The target was the universal stress protein UspA from Actinomycetota.

Target sequence: MGAIAVGVDGSDRSVPALEWAAKEAAAHGHVLRVYTAWSIPVTALSPGGMPAPYPIDELESDGRAAQDAVIAKAEMPADLVIEHHVVEGGPRAVLLDAAKTADLLVIGSRGHGGFAGLLLGSVGNQITGHTNCPVVVVPTAHH

Starting minibinder: SEDERRIRKLVEKLAEADGEEAEEVAKELIELIEESRYVLIVTPNDEKMKKVHDILIRYLLNN

A model of the two together, with the target as the first chain:
């Protein structure tokens, strides 16, 4: 069973990329790995900021709630196998690491618009899923 | 289509761009796929496409 990794940041703008990835995963019998990154806010360490201990478990829990909210808004195929990944780190580091074990990395673009589909580029190698997997950029939707 | 040709030209330009120019080309490409509603797939199967792949991921994940 292959895997499709998709990045979700908790905003409604993540929904189009999530729906595209879910449809693709279901069509190919792949698992959908949904990644959301979280990190300790820099301002939590500033003397002039709001310096208080910030429980790590609450940061992770908040990240999962944001991910669940986006998933709840998305149209998800039945029988789709979904893995929830809420990972400490910057979004780039988390998704690049996710791509090492995925067959496809899906990321939303930023902006407005609806949906249209045209695949550009080509699959040059077999699906290896371990180095430099293809990246899919999905236009964001606005409702 | 005209949009497809424009996208392909920007991908080629991105493959040759560096630094600030690469950022500006990536922004233009993303804006065009948003306007045209195209889904862009970049397979890093040669040195040019590996460069395009890296720049796009960097641009998209910094925003």
């Amino acid at each position: 069973m292959g895997a499709i990794a998709v990045g979700v940041d908790g905003s409604d703008r993540s929904v189009p990329a999530l729906e595209w990835a879910a449809k693709e995963a279901a069509a190919h019998g792949h698992v959908l790995r949904v990644y959301t990154a979280w990190s300790i806010p820099v301002t939590a360490l500033s003397p002039g900021g709001m310096p208080a201990p910030y429980p790590i478990d609450e940061l992770e829990s908040d990240g999962r709630a944001a991910q669940d909210a986006v998933i709840a808004k998305a149209e998800m195929p039945a029988d789709l196998v979904i893995e929830h990944h809420v990972v400490e780190g910057g979004p780039r580091a988390v998704l690049l690491d996710a791509a090492k074990t995925a067959d496809l990395l899906v990321i939303g673009s930023r902006g407005h618009g609806g949906f249209a589909g045209l695949l550009l580029g080509s699959v040059g190698n077999q699906i290896t899923g371990h180095t430099n997997c293809p990246v899919v950029v999905v236009p964001t939707a606005h409702h | 289509s005209e949009d497809e040709r424009r996208i392909r030209k920007l991908v080629e330009k991105l493959a040759e761009a560096d630094g600030e120019e690469a950022e500006e080309v990536a922004k233009e490409l993303i804006e065009l796929i948003e306007e045209s509603r195209y889904v862009l797939i970049v397979t890093p199967n040669d040195e040019k496409m590996k460069k395009v792949h890296d720049i796009l991921i960097r641009y998209l994940l910094n925003n």

All structures and outcomes here were computed, not measured, with each design judged at its predicted interface.

Modeling suggested that, upon R37G, the binder retained its affinity for the target. Its loop residue Arg37 had rested on the target's Pro139 and hydrogen-bonded to the Thr140 backbone. In a shifted pose, glycine only grazed Phe115, Ala116 and Pro139, so the arginine's contacts appeared dispensable. The starting design remained the baseline.

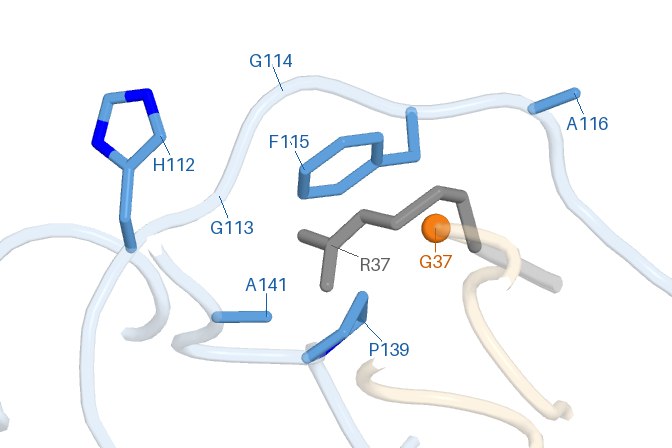
R37G near the target's Phe115, Ala116 and Pro139, with the old side chain gray, the new one orange and target residues blue. These views use one predicted model apiece and draw its polar contacts as dashes; only those that persist from model to model count as bonds in the text.

Predicted engagement of the target by the N63A candidate was essentially unchanged. Neither asparagine nor alanine at the binder's C-terminus made steady contact with the target, and the substitution was not kept.

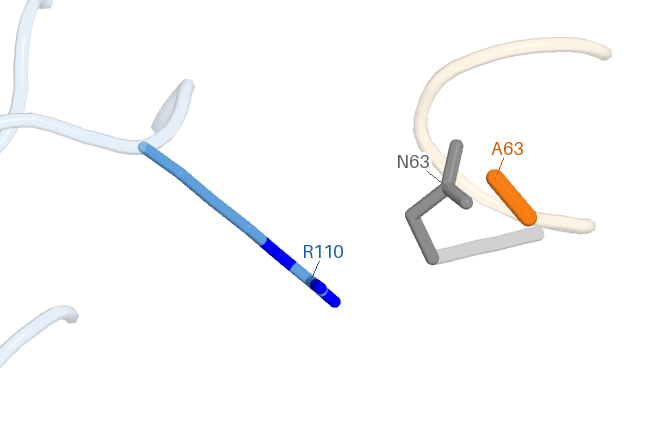
N63A, shown with the target's Arg110.

Taken alone, T43Y was predicted to bind less tightly than the baseline. Thr43, just past the binder's strand, had lain against the target's Pro134. Tyrosine gave no reliable pose, leaving the cause unclear, and was not retained here.

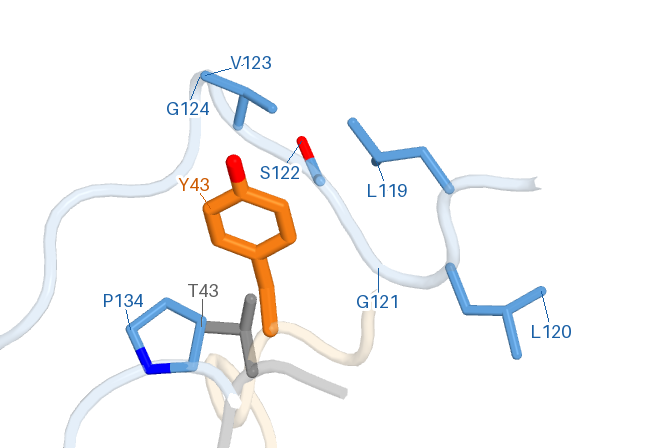
T43Y with the target's Leu119 to Gly124 and Pro134.

Our calculations indicated that V42F+Y59N disfavored complex formation. The binder's Val42 had paired, backbone to backbone, with the target's strand at Val135, while Tyr59 in the third helix had no lasting target contact. The candidate could not be placed confidently, and neither substitution could be blamed individually.

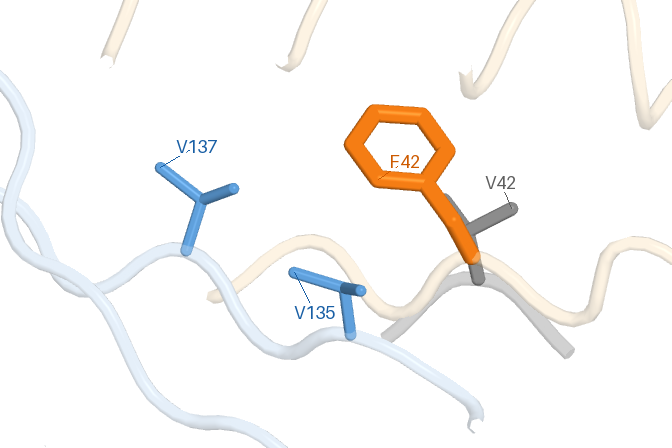
V42F with the target's Val135 and Val137.

With I30V+L40F in place, the binder was expected to bind more loosely. Its Ile30, in the second helix, had brushed the target's Ser109 and Val137, and its Leu40 had formed a backbone hydrogen bond with Val137. No dependable pose emerged. Altered packing around the binder's strand was one possible cause, and the baseline stood.

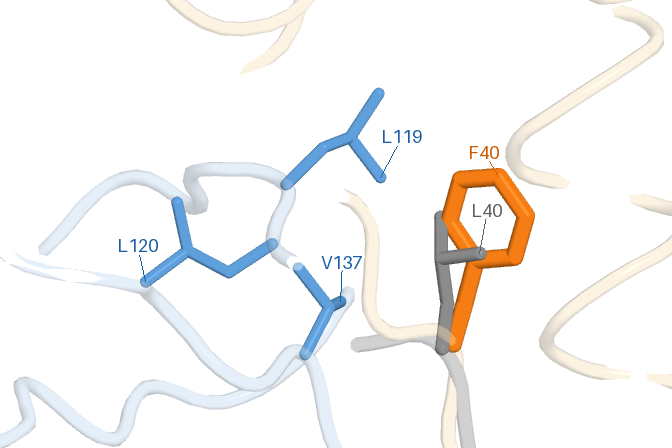
L40F with the target's Leu119, Leu120 and Val137.

For V42F+L61N, the computed verdict was a severely impaired binder. Besides changing strand residue Val42, this candidate replaced third-helix Leu61, which had nestled against the target's Arg92, Leu95 and Ile107. The pose was uncertain. A polar amide would suit that largely hydrophobic patch poorly, although its effect could not be separated from that of Phe42.

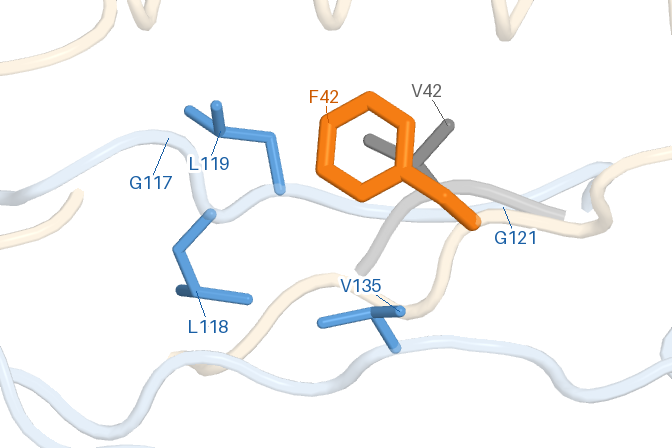
V42F with the target's Gly117, Leu118, Leu119, Gly121 and Val135.

Modeling suggested that R37K+T43D cost the binder affinity. The original residues had contacted the target's Pro139 and Thr140, and Pro134, respectively, and their replacements yielded no trustworthy pose. Since Arg37 had already appeared dispensable, a charged aspartate beside the nonpolar Pro134 was the likelier liability, though it was not tested alone.

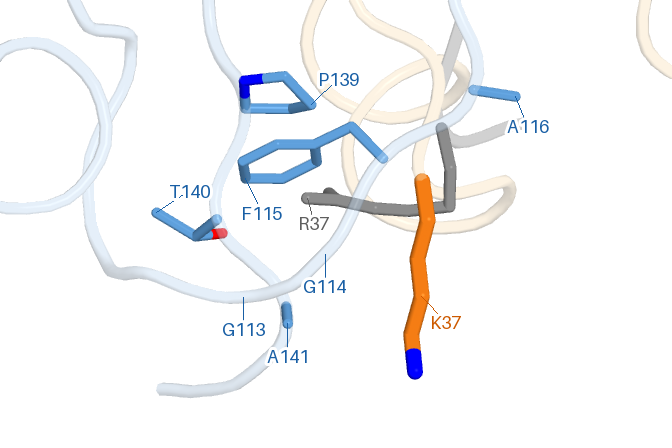
R37K with the target's Gly113 to Ala116 and Pro139 to Ala141.

Engagement of the target intensified in the prediction for E31D+I41T. In the binder's second helix, Glu31 had made no steady contact, whereas Asp31 formed a salt bridge with the target's Arg110. On the binder's strand, Ile41 had packed on Val136. Thr41 kept that contact, added Leu119, and made backbone hydrogen bonds with Leu118 and Leu120. Although the binder's Glu34 stopped packing on Thr140, the pair became the new baseline.

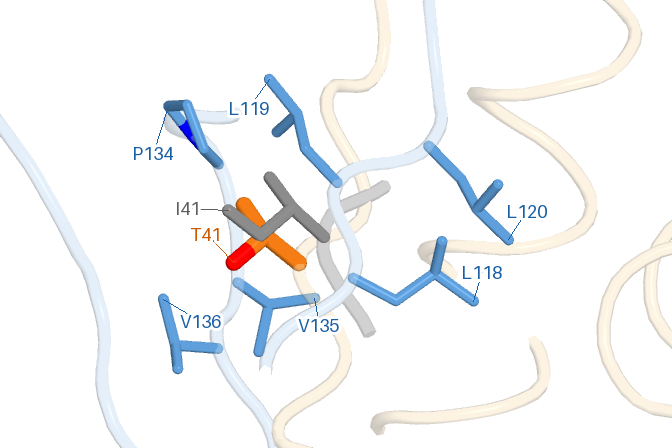
I41T with the target's Leu118 to Leu120 and Pro134 to Val136.

On its own, E34K was predicted to bind far less tightly than this baseline. The binder's second-helix Glu34 had hydrogen-bonded to the target's Ser109 and the backbone of Arg110 and Ala141, and formed a salt bridge with Arg110. Lysine left no credible pose, plausibly because it cannot accept those hydrogen bonds and would repel the arginine.

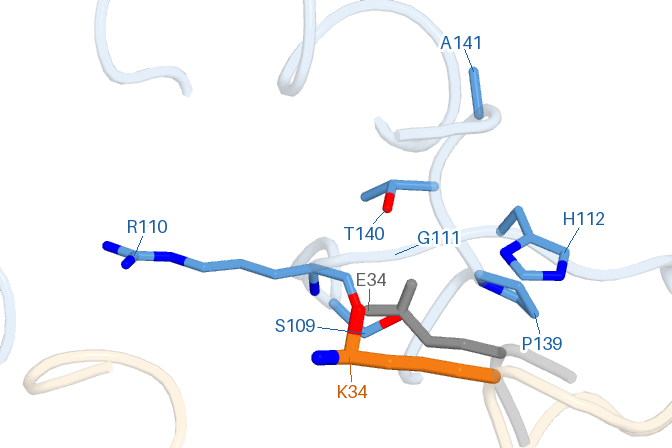
E34K with the target's Ser109 to His112 and Pro139 to Ala141.

Our calculations indicated that the reversion T41I disfavored complex formation. The pose shifted, and the binder's Ile41 touched only the target's Val136, giving up Leu119 and the backbone bonds to Leu118 and Leu120. Because Asp31 was still present, this showed that threonine itself contributed in the model, perhaps by being smaller and more polar. Thr41 stayed.

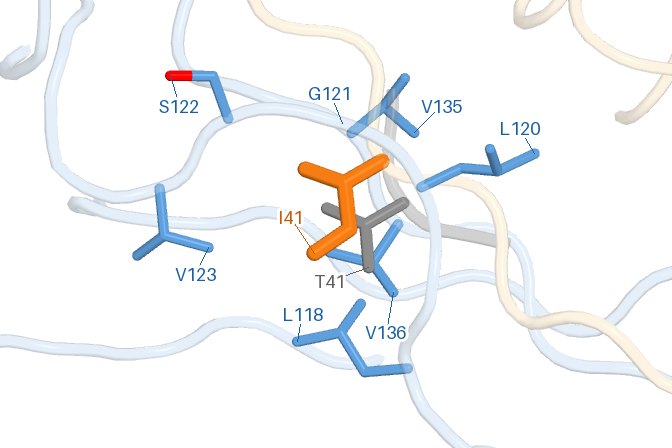
T41I with the target's Leu118, Leu120 to Val123, Val135 and Val136.

Once Y38E+T43Y was introduced, the binder was expected to bind more tightly. Its loop residue Tyr38 had leaned on the target's Ala116 and Leu118, while Glu38 merely skimmed Val137 and Pro139. Tyr43 kept threonine's packing on Pro134 but lost its backbone bond to Leu120, and the binder's Val42 gained packing on Val135. Aromatic rings often sit well on proline, but T43Y had fared worse in the starting design, so the gain presumably depended on Glu38 or the earlier substitutions. Both changes entered the baseline.

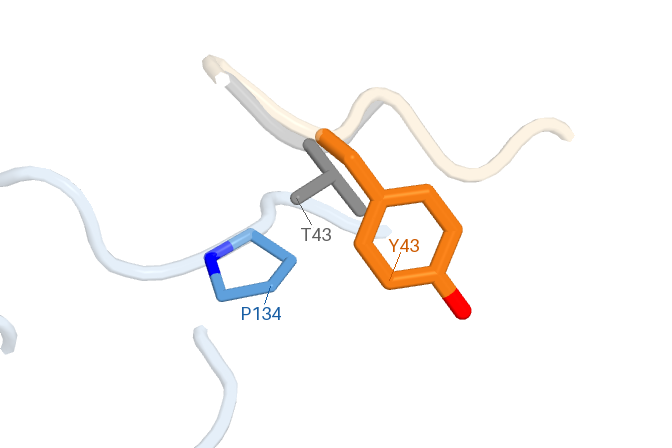
T43Y with the target's Pro134, the old binder laid onto the new pose.

For R37G on this baseline, the computed verdict was an improved binder. Arg37 by now only brushed the target's Pro139, as did glycine. The pose shifted, bringing the binder's Leu61 against His112 while its Glu34 stopped packing on Ser109. Loop flexibility may have allowed a better fit in this background, although the same substitution had been neutral before. Gly37 was carried forward.

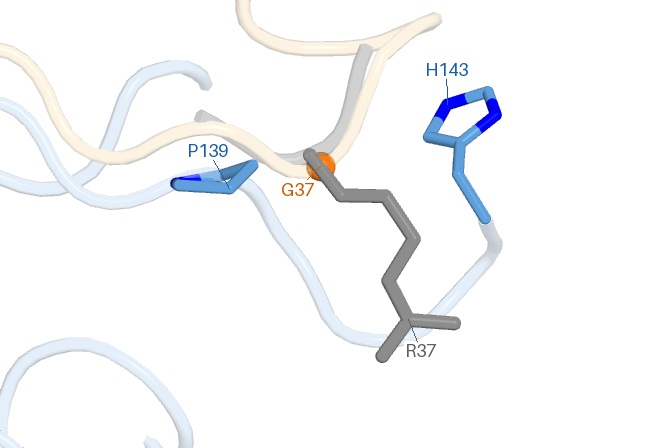
R37G with the target's Pro139 and His143.

Modeling suggested that, upon E34Y+E38D, the binder lost much of its affinity. Its Glu34 had hydrogen-bonded to the target's Ser109, Thr140 and His143 and packed on Arg110, whereas its Glu38 had hardly reached Val137 and Pro139. No reliable pose was found. Together with E34K, this pointed to the lost carboxylate at position 34, though Asp38 may have contributed.

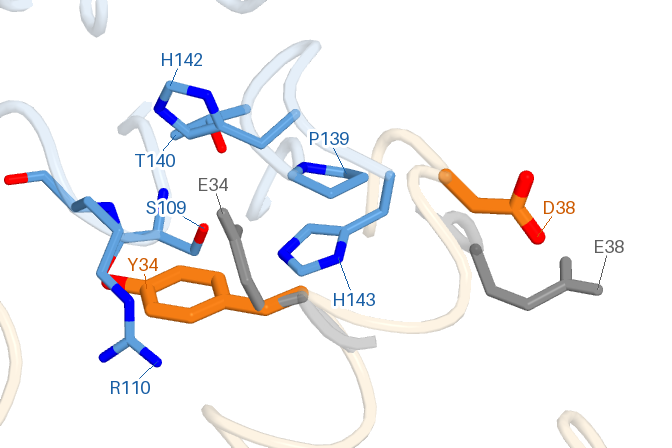
E34Y+E38D with the target's Ser109, Arg110, Pro139, Thr140, His142 and His143, the variant laid onto the earlier design's pose.

Predicted engagement waned sharply with V42L+L60D. The binder's Leu42 preserved the backbone pairing with the target's Val135 and added packing on Phe115. Third-helix Leu60 had covered Ile107, Ser109, His112 and Val137, but aspartate only grazed Ser109 and Gly111. As the pose moved, the binder's His53 and Ile57 also lost contacts with Cys133 and Leu96, respectively. Replacing hydrophobic packing with a charge was the more probable cause.

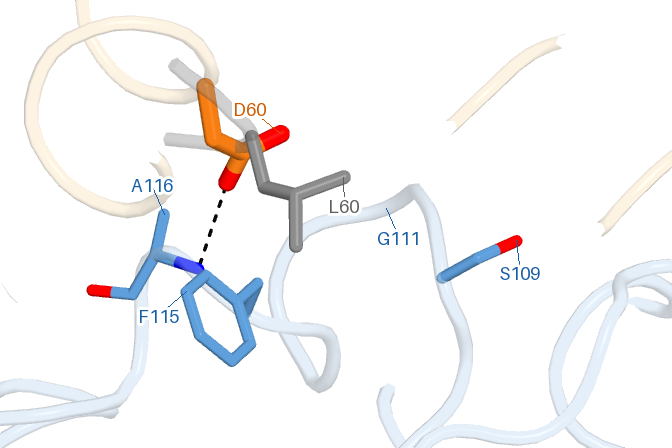
L60D with the target's Ser109, Gly111, Phe115 and Ala116, the old binder laid onto the new pose.

By itself, P44E was predicted to bind much less tightly than the baseline. Pro44, in the loop after the binder's strand, had sat against the target's Asn132 and Cys133. Glutamate made only glancing contact with His130 and Asn132, and in the altered pose the binder's Glu34 lost packing on Thr140 and its Leu61 left His112. Proline probably supplied both a compact contact and a rigid exit from the strand.

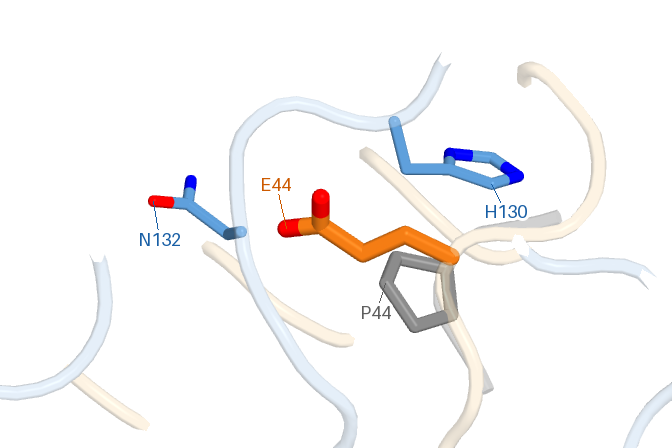
P44E with the target's His130 and Asn132, the old binder laid onto the new pose.

Our calculations indicated that L61D+N63F strongly disfavored complex formation. The binder's Leu61 had contacted the target's Arg92, Leu95, Ile107 and His112, while Asp61 met only Gly113 in a displaced pose. Unlike asparagine, Phe63 packed extensively, reaching the target's Gly7 to Asp9, Ala37, Pro91, Val94 and Leu95. These new contacts apparently could not make up for losing the leucine, and the baseline was unchanged.

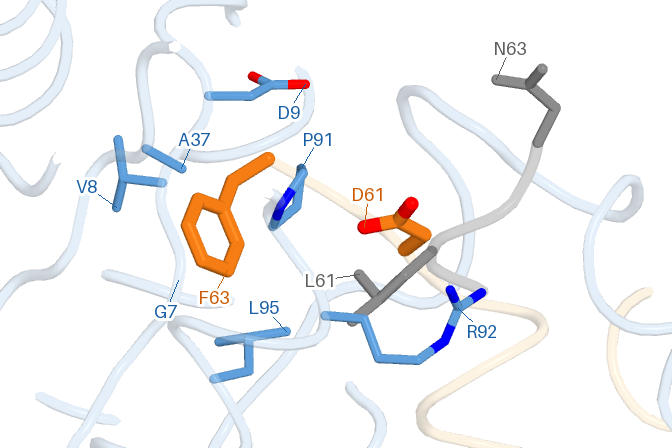
L61D+N63F with the target's Gly7 to Asp9, Ala37, Pro91, Arg92 and Leu95, the old binder laid onto the new pose.

With H53A adopted, the binder was expected to bind more tightly. Its third-helix His53 had hydrogen-bonded to the target's Cys133 backbone and packed on Val135, whereas alanine only lightly touched Thr131 and Val135. The smaller side chain may have let the helix reseat: the binder's Asp54, Ile57 and Leu61 gained packing on His130, Thr131 and Pro91, respectively. Contacts with Leu96, Asn132 and His143 were lost, but the candidate became the baseline.

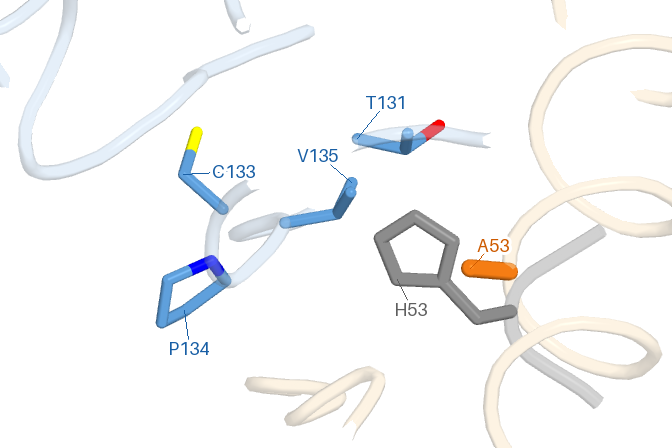
H53A with the target's Thr131, Cys133, Pro134 and Val135.

The best design overall carried E31D+R37G+Y38E+I41T+T43Y+H53A. It had a confidently modeled interface and was predicted to bind far better than the start.

Final sequence: SEDERRIRKLVEKLAEADGEEAEEVAKELIDLIEESGEVLTVYPNDEKMKKVADILIRYLLNN

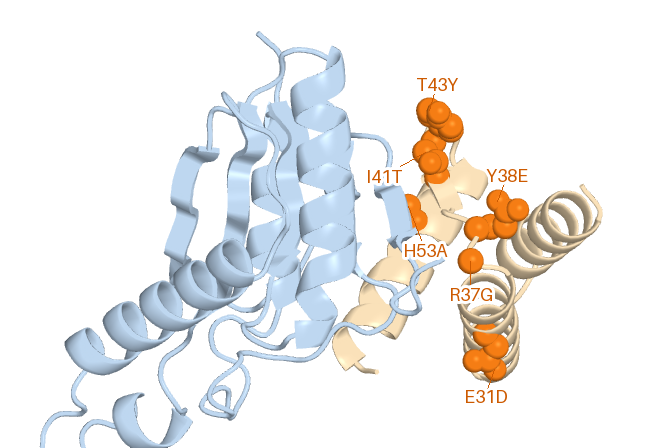
The whole final complex, with the target pale blue, the binder pale orange and side chains that differ from the start as orange spheres.

The predictions favored a binder that paired with the target's strand, through backbone bonds from Leu40 to Val137 and Val42 to Val135. Around that pairing they favored the binder's Val39 on Trp20, threonine at 41 on Val136, and proline at 44 on Cys133 and Pro134. Tyr43 suited Pro134 only alongside other substitutions. The contacts of Asp31 with Arg110 and of Thr41 with Leu118 to Leu120 were absent from the final interface, making them uncertain features to design around.

On the helices, the predictions favored Glu34 as a hydrogen-bonding partner for the target's Ser109 and Thr140, and hydrophobic side chains along the third helix: Ile57 on Thr131 and Val135, Leu60 on Ile107 and Val137, and Leu61 on Pro91, Arg92 and Leu95. Small residues suited binder positions 37 and 53 in the later designs, with Asp54 hydrogen-bonding to the target's His130. The binder's Arg58 remained near the like-charged Arg92, an untested possible liability. The predictions argued against lysine at 34 and glutamate at 44 and, on the weaker evidence of paired substitutions, against tyrosine at 34, phenylalanine at 40 or 42, and polar or charged replacements for Leu60 and Leu61.